# An antibody Fv against the helical face of a TIGR03757 family protein

An arginine projects from a helix in the middle of this site, its long, positively charged side chain set beside a stretch of mostly hydrophobic surface. It belongs to a TIGR03757 family integrating conjugative element protein from Pseudomonadota, possibly represented here by a single domain. The binder is an antibody Fv. All structures and outcomes on this page come from computation, and no affinity has been measured.

Target sequence: MLVVTDSRHPVQAPAGVRIIELDQATRIEVELAAHLPADPQQAAALVRQRLHDGGEALQRRIGHAYQGVADAWGLGIAKIPAVVVDRRYVVYGEPDVPRAVARINAYRSTQP

Starting design: VH: QVQLQQPGAELVKPGASVKLSCKASGYTFTFYNIHWVKQRPGHGLEWIGEIMLVFGLGNYNEKIQKKATLTADKSSSTAFMQLSSLTSEDSAVYYCARAFWYQYLNVWGAGTTVTVSS VL: DILLTQSPAILSVSPGERVSFSCRASQSVGNDLHWYQQRTNGSPRLLIKYASRSESGIPSRFSGSGSGTDFTLSINSVESEDIANYYCQQSKSSTYTFGSGTKLEIK

Predicted complex (target, then binder):
Amino acid sequence: MLVVTDSRHPVQAPAGVRIIELDQATRIEVELAAHLPADPQQAAALVRQRLHDGGEALQRRIGHAYQGVADAWGLGIAKIPAVVVDRRYVVYGEPDVPRAVARINAYRSTQP
Amino acid sequence: QVQLQQPGAELVKPGASVKLSCKASGYTFTFYNIHWVKQRPGHGLEWIGEIMLVFGLGNYNEKIQKKATLTADKSSSTAFMQLSSLTSEDSAVYYCARAFWYQYLNVWGAGTTVTVSS
Amino acid sequence: DILLTQSPAILSVSPGERVSFSCRASQSVGNDLHWYQQRTNGSPRLLIKYASRSESGIPSRFSGSGSGTDFTLSINSVESEDIANYYCQQSKSSTYTFGSGTKLEIK
Repeated sequence: MLVVTDSRHPVQAPAGVRIIELDQATRIEVELAAHLPADPQQAAALVRQRLHDGGEALQRRIGHAYQGVADAWGLGIAKIPAVVVDRRYVVYGEPDVPRAVARINAYRSTQP
Repeated sequence: QVQLQQPGAELVKPGASVKLSCKASGYTFTFYNIHWVKQRPGHGLEWIGEIMLVFGLGNYNEKIQKKATLTADKSSSTAFMQLSSLTSEDSAVYYCARAFWYQYLNVWGAGTTVTVSS
Repeated sequence: DILLTQSPAILSVSPGERVSFSCRASQSVGNDLHWYQQRTNGSPRLLIKYASRSESGIPSRFSGSGSGTDFTLSINSVESEDIANYYCQQSKSSTYTFGSGTKLEIK
């Protein structure tokens, strides 16, 4: 099970549920680009220094954020918030994740 | 599959400019940086620079800053390098290569051979 | 600029022998040192990243070691397909640099 949303659409989810925030990569990028000098070479050097200071942990966080965007696209997510079960059942517009799951389970119980 | 496609050859006259292309496919173009590397016949590899697409920042080898200009077109997933005021010293193979941020260069184009002759 | 010195310029070995390529940096690059193979008329190919991590799909006979200023690429049993130029490259500085290369020849 996973949830697709962004920082402007908070959800109520149990602990351990994967939450993809579609704007997380952009927020990290804005922080890395904060207060850059006007000179492009110095700006690039400062960004590199910030990335080095964050180490592989920061680069993995950015990579996971990008993977989240790619995964949401691959699932065909059209709206947020979205609750996805078994990569095929989706409920849109329900920020209460247990309630969205209950709706999915009710639908599945009517299936042969 | 991840690919960087470059035209094979360019024949140009001294004093002219040339714009080399590097078309990316198989991945999200803006999540990676594109680097350019020069190799003269019988010589090693020389780093020209990179374009950091996420930030819109170019970073150049200082020794060649006024020779090369790096740009990109996001709508066509294509990176460009313009070489100006060409001389025989600019005759080389020019590679584009991809890196995640400032990391290693894990995907390379086949290279474009630029020949500057009258 | 961080200068990378590769030695020797040419290595000549017999098939099946172990070979080592040296790369020395003019200042510490930590582990930000990577190795590439370039066959005649080919593009460079990443072999080893971060001094010692093999890239996916690279034969296990290739390995890397070192940190700081002294780095080694090794092939534990050279094959004829390994005839190529080998380059080290550092990504510690905002200006990337490559070593001058070592050509591997088979006797």

Binder residues carry H: for the heavy chain or L: for the light chain, and target residues have no prefix. Numbering runs sequentially along each chain and follows no antibody scheme.

In the starting model, the arginine, Arg48, forms a salt bridge with H:Glu50. H:Phe55, H:Phe100 and H:Trp101 cover a hydrophobic strip that includes Leu32, Val47, Leu51, Ile62 and Tyr66. Toward one edge, Gln59 makes hydrogen bonds with CDR-H3, and Glu56 pairs with L:Arg53. Each trial is built on the current lead, initially the starting design, and compared with it.

## The hydrophobic strip and its neighbours

Trial 1 combines H:Phe100Tyr, L:Tyr50Asn and L:Ser91Asn, and the modelled interaction gets weaker. In the current lead, H:Phe100 rests against Ile62 and Tyr66, L:Tyr50 grazes Gln59, and L:Ser91 makes a backbone hydrogen bond with Arg48. The variant has no reliable pose, so its contacts are unknown. An added hydroxyl may sit poorly against the hydrophobic surface, but either light-chain swap could also be responsible.

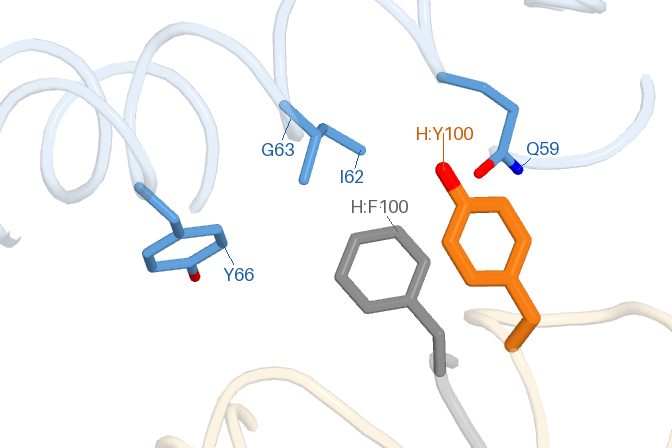
H:Phe100Tyr near Gln59, Ile62, Gly63 and Tyr66, with the old side chain in gray, the new one in orange and target residues in blue. Throughout, dashed lines are the polar contacts of just the one model drawn; the text counts only contacts that most of the models share.

Trial 2 pairs H:Phe55Pro with L:Lys92Tyr. Predicted affinity decreases sharply, and the Fv can no longer be placed with confidence. H:Phe55 lies across Glu29, Leu32, Ala33 and Val47, whereas L:Lys92 only brushes His52. Proline removes a broad ring and constrains the CDR-H2 backbone, which makes it the likelier cause, though the swaps are not separated.

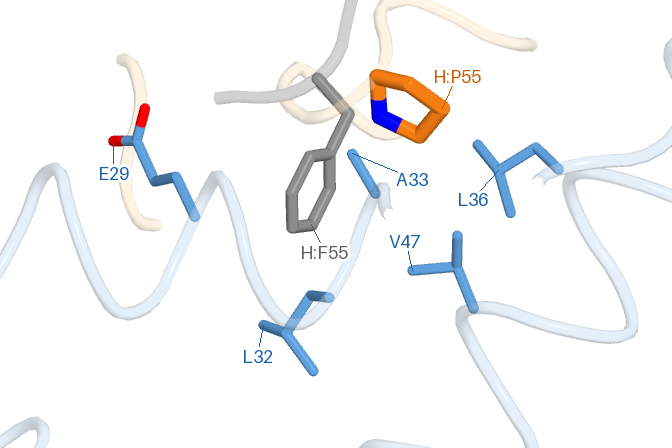
H:Phe55Pro beside Glu29, Leu32, Ala33, Leu36 and Val47.

In trial 3, H:Phe55Ile, H:Trp101Arg and L:Ser93Thr together have a strongly negative predicted effect. H:Trp101 normally covers Leu32, Leu51, Ile62 and Tyr66, and L:Ser93 bonds to Arg48 through its backbone. No dependable pose emerges for the variant. Plausibly, losing both aromatic rings and bringing a charge onto the strip is too disruptive. The starting design remains the current lead.

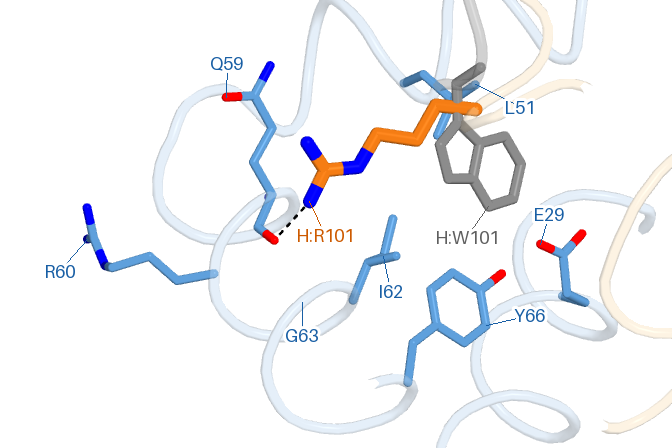
H:Trp101Arg with nearby target residues, including Glu29, Leu51, Ile62 and Tyr66.

## Around Tyr66 and Gln59

Trial 4 makes the single swap H:Phe31His, and predicted affinity increases. Both side chains lie against Tyr66, so the contacts do not explain the gain. Histidine keeps a flat ring while being smaller and more polar, which may suit the end of the strip. The swap joins the current lead.

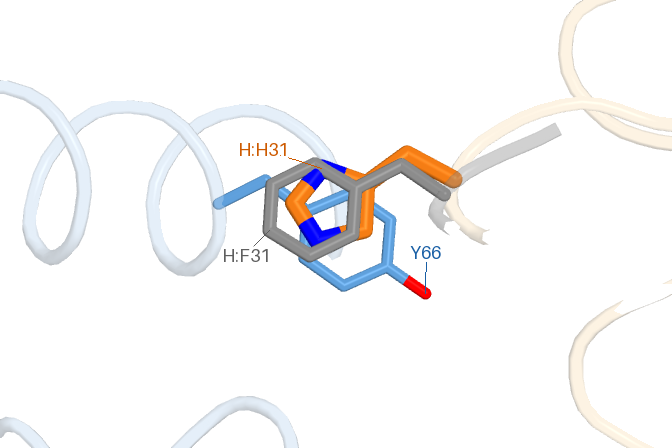
H:Phe31His next to Tyr66.

With H:Gln103Pro in trial 5, the modelled interaction gets stronger. The glutamine lies against Gln59 and hydrogen-bonds to it, while proline hardly reaches it. Neighbouring H:Tyr102 also loses its contacts with Leu51 and His52, including a hydrogen bond to the Leu51 backbone. In exchange, L:Asp32 bonds to His52, and L:Tyr50 settles against Glu56 and bonds to Gln59.

Proline may hold CDR-H3 in a shape that lets the light chain approach more closely. The swap is carried forward, and it shows how a residue can give up its own hydrogen bond while the predicted interface as a whole improves.

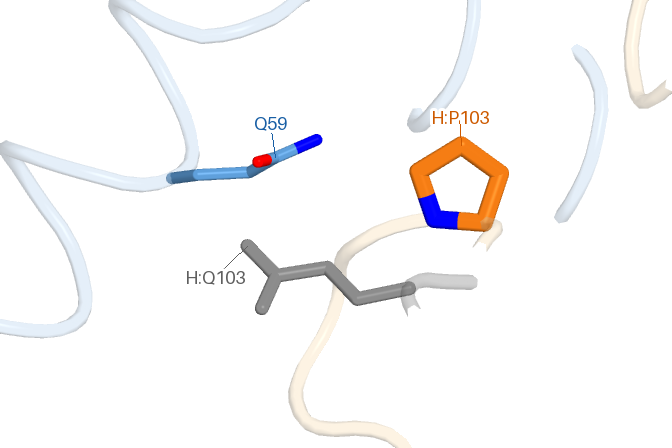
H:Gln103Pro next to Gln59.

## Arg48, His52 and the CDR-H2 surface

Trial 6 tests H:Glu50Ser alone, a swap that is expected to hurt badly. Serine is too short and lacks the charge to replace the salt bridge with Arg48, and the model finds no convincing pose. With nothing else changed, the loss belongs to this position. The natural inference is that Arg48 needs a negative partner when the antibody covers it.

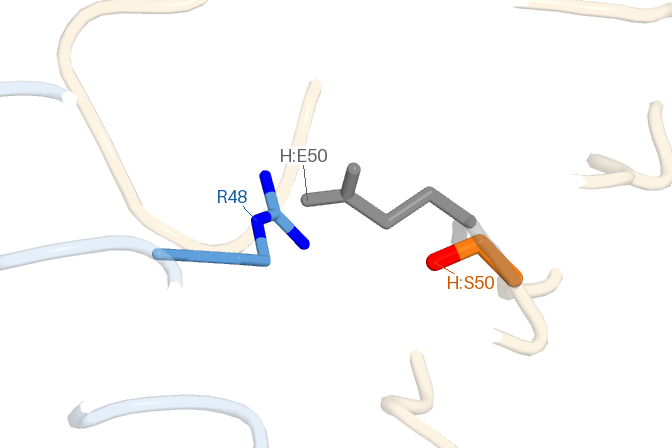
H:Glu50Ser facing Arg48.

L:Lys92His, in trial 7, leaves predicted affinity about the same. Lysine and histidine each make only glancing contact with His52, so there seems to be little to gain or lose. The current lead keeps its lysine.

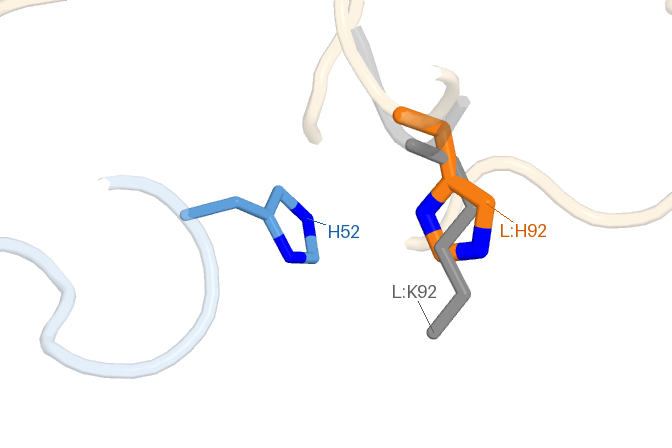
L:Lys92His beside His52.

Trial 8 introduces H:Val54Ala and H:Gly58Ala, and the predicted effect is positive. At H:54, the valine's contact with Glu29 gives way to a light touch on Glu29 and Tyr66. At H:58, glycine skims Ala44, and alanine skims Pro40 and Gln41 as well.

The firmer gains come elsewhere: H:Phe55 trades Ala33 for Leu51, H:Leu57 reaches Val47, and H:Glu62 meets Gln41. This suggests that CDR-H2 reseats itself on the hydrophobic surface. Neither alanine can be credited separately, and both enter the current lead.

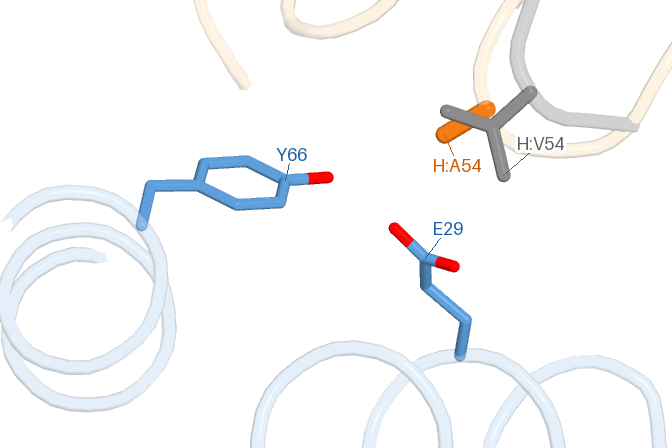
H:Val54Ala near Glu29 and Tyr66.

## The aromatic residues of the heavy chain

In trial 9, H:Phe55Asn, H:Phe100Met and L:Lys92His are made together, and the modelled interaction gets much weaker. The variant's placement is too uncertain to read. In the current lead, H:Phe55 covers Glu29, Leu32, Val47 and Leu51, and H:Phe100 covers Ile62, Gly63 and Tyr66. Since L:Lys92His is neutral by itself in trial 7, suspicion falls on the lost rings. A small polar asparagine looks especially ill suited to leucine and valine neighbours.

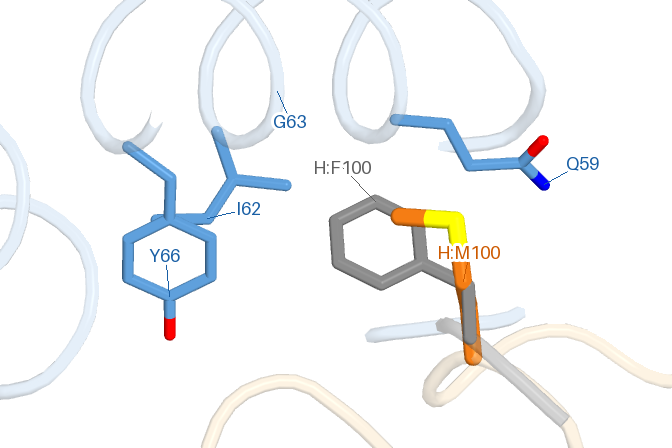
H:Phe100Met, overlaid on the current lead's pose, with Gln59, Ile62, Gly63 and Tyr66.

Trial 10 brings together H:Glu50Trp, H:Trp101Glu and L:Arg53Tyr. Predicted affinity decreases steeply, again without a trustworthy pose. The swaps remove the salt-bridge partners of Arg48 and Glu56, and put a carboxylate where tryptophan lies among Ile28, Glu29, Leu32, Leu51, Leu58 and Ile62. Trial 6 suggests that losing H:Glu50 could be enough, so this result says little about the other positions.

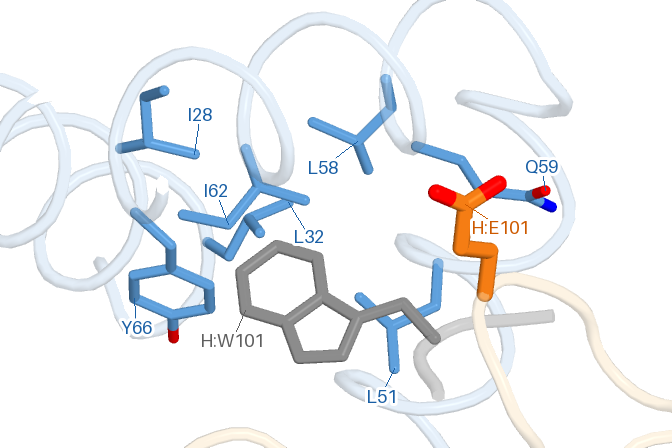
H:Trp101Glu, overlaid on the current lead's pose, among Ile28, Leu32, Leu51, Leu58, Ile62 and Tyr66.

Trial 11 changes only H:Trp101Met, and the predicted effect is negative. Methionine keeps Leu51 and Ile62, touches Tyr66 and makes a backbone hydrogen bond with Arg48. However, it gives up Ile28, Glu29, Leu32 and Leu58. CDR-H2 shifts too, with H:Phe55 returning from Leu51 to Ala33 and H:Leu57 leaving Val47. Hydrophobic character alone appears insufficient here, probably because a thin, flexible chain cannot fill the space of a broad indole. The current lead retains tryptophan.

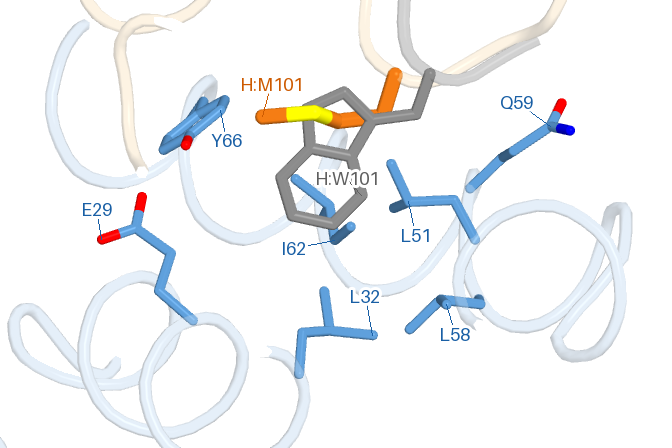
H:Trp101Met with surrounding target residues, including Leu32, Leu51, Leu58, Ile62 and Tyr66.

## The rim and the light-chain contacts

Trial 12 is L:Ser94Ala, and its predicted effect is neutral. Serine touches Ala45 and Arg48, and alanine keeps only Arg48. Neither the hydroxyl nor the Ala45 contact appears to matter much, and the swap is not adopted.

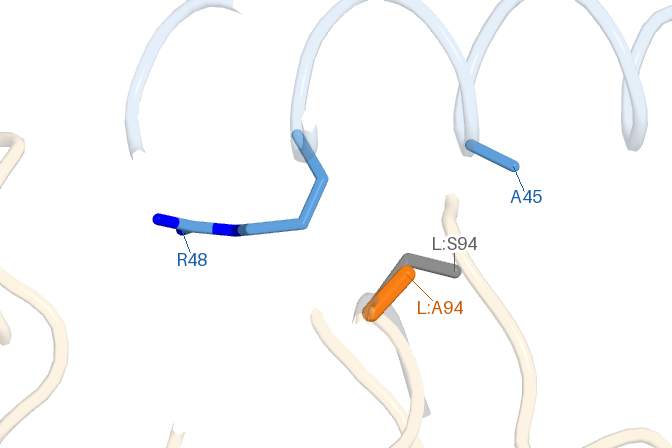
L:Ser94Ala beside Ala45 and Arg48.

The combination in trial 13, H:Leu57Lys, L:Arg53Leu and L:Tyr96Arg, is expected to hurt severely. The Fv adopts a different pose. H:Leu57 lies on Ala43, Ala44 and Val47, but its lysine replacement only skims Pro40. L:Leu53 touches Glu56 and Gln59 without the former salt bridge. L:Tyr96 rests against Arg48 and hydrogen-bonds to it, whereas L:Arg96 has no consistent target contact.

Repulsion between the new arginine and Arg48 is a reasonable guess, as is a poor match between lysine and the nonpolar patch. Their shares cannot be told apart.

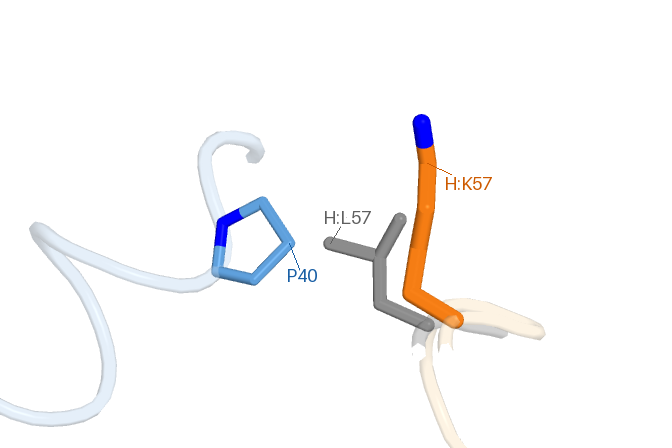
H:Leu57Lys near Pro40, with the current lead overlaid on the variant's pose.

After L:Tyr50Leu in trial 14, the modelled interaction is about as strong as before. Leucine keeps the contact with Glu56 but cannot hydrogen-bond to Gln59. Meanwhile, H:Met52 meets Arg48, H:Trp101 makes a backbone hydrogen bond with it, and H:Phe100 reaches Gln59. H:Asn59 and H:Tyr60 lose their hydrogen bonds to Gln41. These changes may simply cancel, and the current lead keeps the tyrosine.

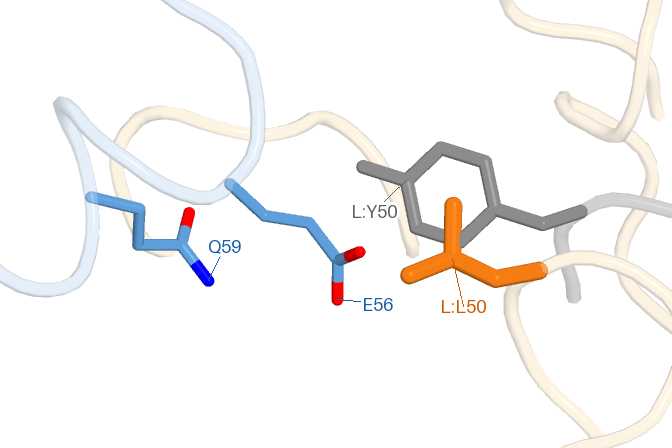
L:Tyr50Leu beside Glu56 and Gln59.

## Across Arg48, the strip and the polar edge

Trial 15 combines H:Asn33Asp, H:Phe55Trp and H:Tyr102Leu, and predicted affinity increases. H:Asn33 sits loosely near Arg48 and Leu51, while aspartate forms a salt bridge with Arg48 alongside H:Glu50. H:Trp55 preserves the phenylalanine's contacts and adds a hydrogen bond to the Glu29 backbone, which its indole NH makes possible. H:Tyr102 has only marginal contact with Arg48 and Gln59 by this stage, and leucine fits against Gly55, Glu56 and Gln59.

Elsewhere, H:Met52 gains Arg48, H:Phe100 gains contact and a backbone hydrogen bond with Gln59, and H:Asn59 and H:Tyr60 release Gln41. Each swap has a plausible benefit, but none is isolated. All three pass into the current lead.

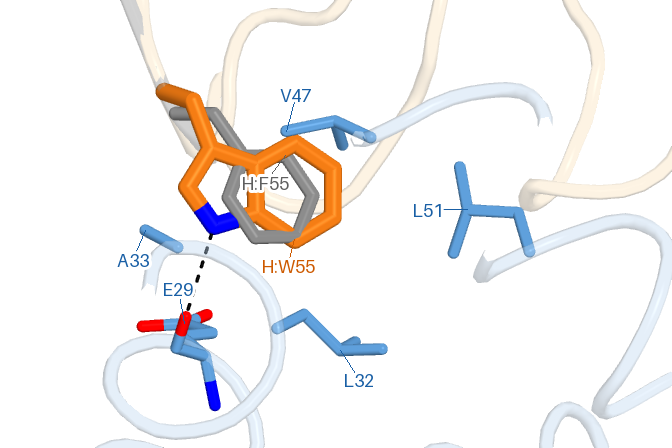
H:Phe55Trp against Glu29, Leu32, Ala33, Val47 and Leu51.

In trial 16, H:Asp33Asn, H:Trp101Phe and H:Leu102Tyr make the modelled interaction weaker. The H:33 salt bridge fades to a slight contact with Arg48, and H:Tyr102 keeps only Gln59. H:Phe101 lies on Leu51, Ile62 and Tyr66, as methionine does in trial 11, and lacks the tryptophan's reach to Ile28, Glu29, Leu32 and Leu58 and its backbone bond with Arg48.

The Gln41 hydrogen bonds return, but those from H:Phe100 and H:Tyr104 to Gln59 disappear. The result fits a preference for the acid and the larger ring, although it cannot rank the three swaps. None is kept.

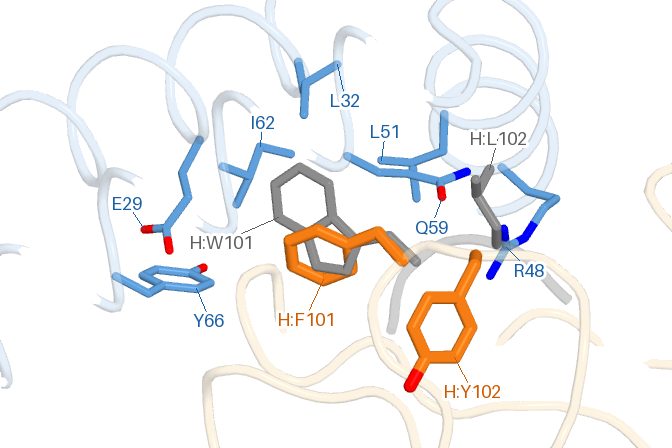
H:Trp101Phe and H:Leu102Tyr with Glu29, Leu32, Arg48, Leu51, Gln59, Ile62 and Tyr66.

Trial 17 makes L:Lys92Asn, and predicted affinity holds roughly steady. Asparagine, like lysine, stays at the fringe of His52. L:Asp32 picks up a hydrogen bond to His52 with no evident benefit, and the current lead stands.

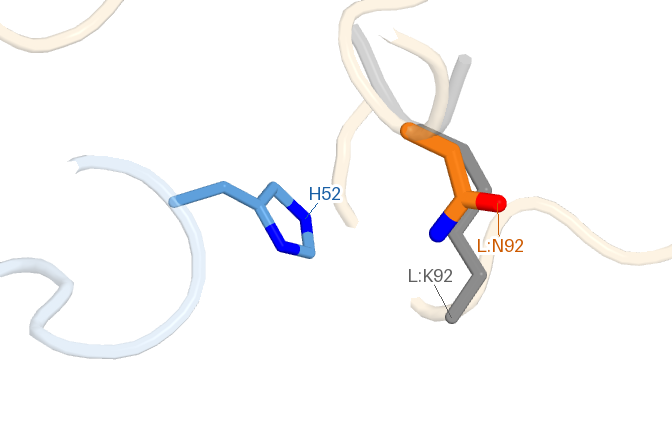
L:Lys92Asn beside His52.

## The resulting design

The best design is the one from trial 15. It carries H:Phe31His, H:Asn33Asp, H:Val54Ala, H:Phe55Trp, H:Gly58Ala, H:Tyr102Leu and H:Gln103Pro, with the light chain unchanged. Its modelled interaction is much stronger than that of the starting design, and its interface is predicted with confidence.

Final design: VH: QVQLQQPGAELVKPGASVKLSCKASGYTFTHYDIHWVKQRPGHGLEWIGEIMLAWGLANYNEKIQKKATLTADKSSSTAFMQLSSLTSEDSAVYYCARAFWLPYLNVWGAGTTVTVSS VL: DILLTQSPAILSVSPGERVSFSCRASQSVGNDLHWYQQRTNGSPRLLIKYASRSESGIPSRFSGSGSGTDFTLSINSVESEDIANYYCQQSKSSTYTFGSGTKLEIK

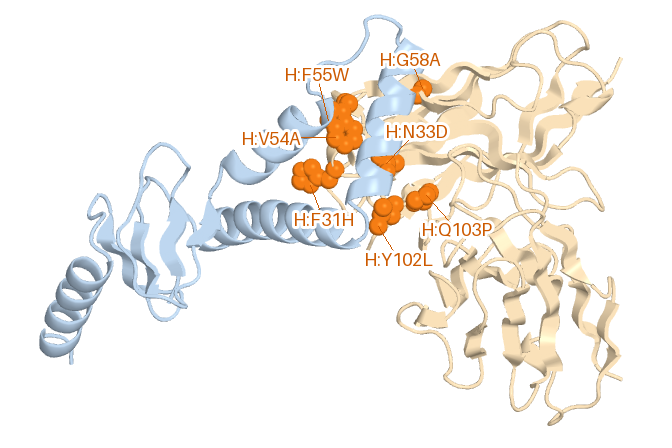
The whole final complex, with the target in pale blue, the binder in pale orange and side chains that differ from the start as orange spheres.

## What this target wants from a binder

The predictions favor negative charge around Arg48. H:Glu50 has the clearest support, and the best design adds H:Asp33 and keeps a hydrogen bond from L:Tyr96.

On the hydrophobic strip they favor large aromatic side chains. Tryptophan at H:101 reaches toward Ile28, Leu32 and Leu58, where methionine and phenylalanine fall short. Tryptophan at H:55, phenylalanine at H:100 and leucine at H:57 complete the cover, although these positions are only ever changed in combination with others.

Around that core, the predictions favor histidine at H:31 and proline at H:103 individually, alanines at H:54 and H:58 as a pair, and leucine at H:102 as part of a set. L:Arg53 supplies a countercharge for Glu56. L:92 and L:94 tolerate the single swaps tried, as does L:50 with leucine.

The changes to avoid, by these predictions, are removing the acid at H:50 and shrinking the ring at H:101. Combinations that put charged or small polar side chains on the hydrophobic surface, proline at H:55, or a positive charge next to Arg48 are also expected to hurt.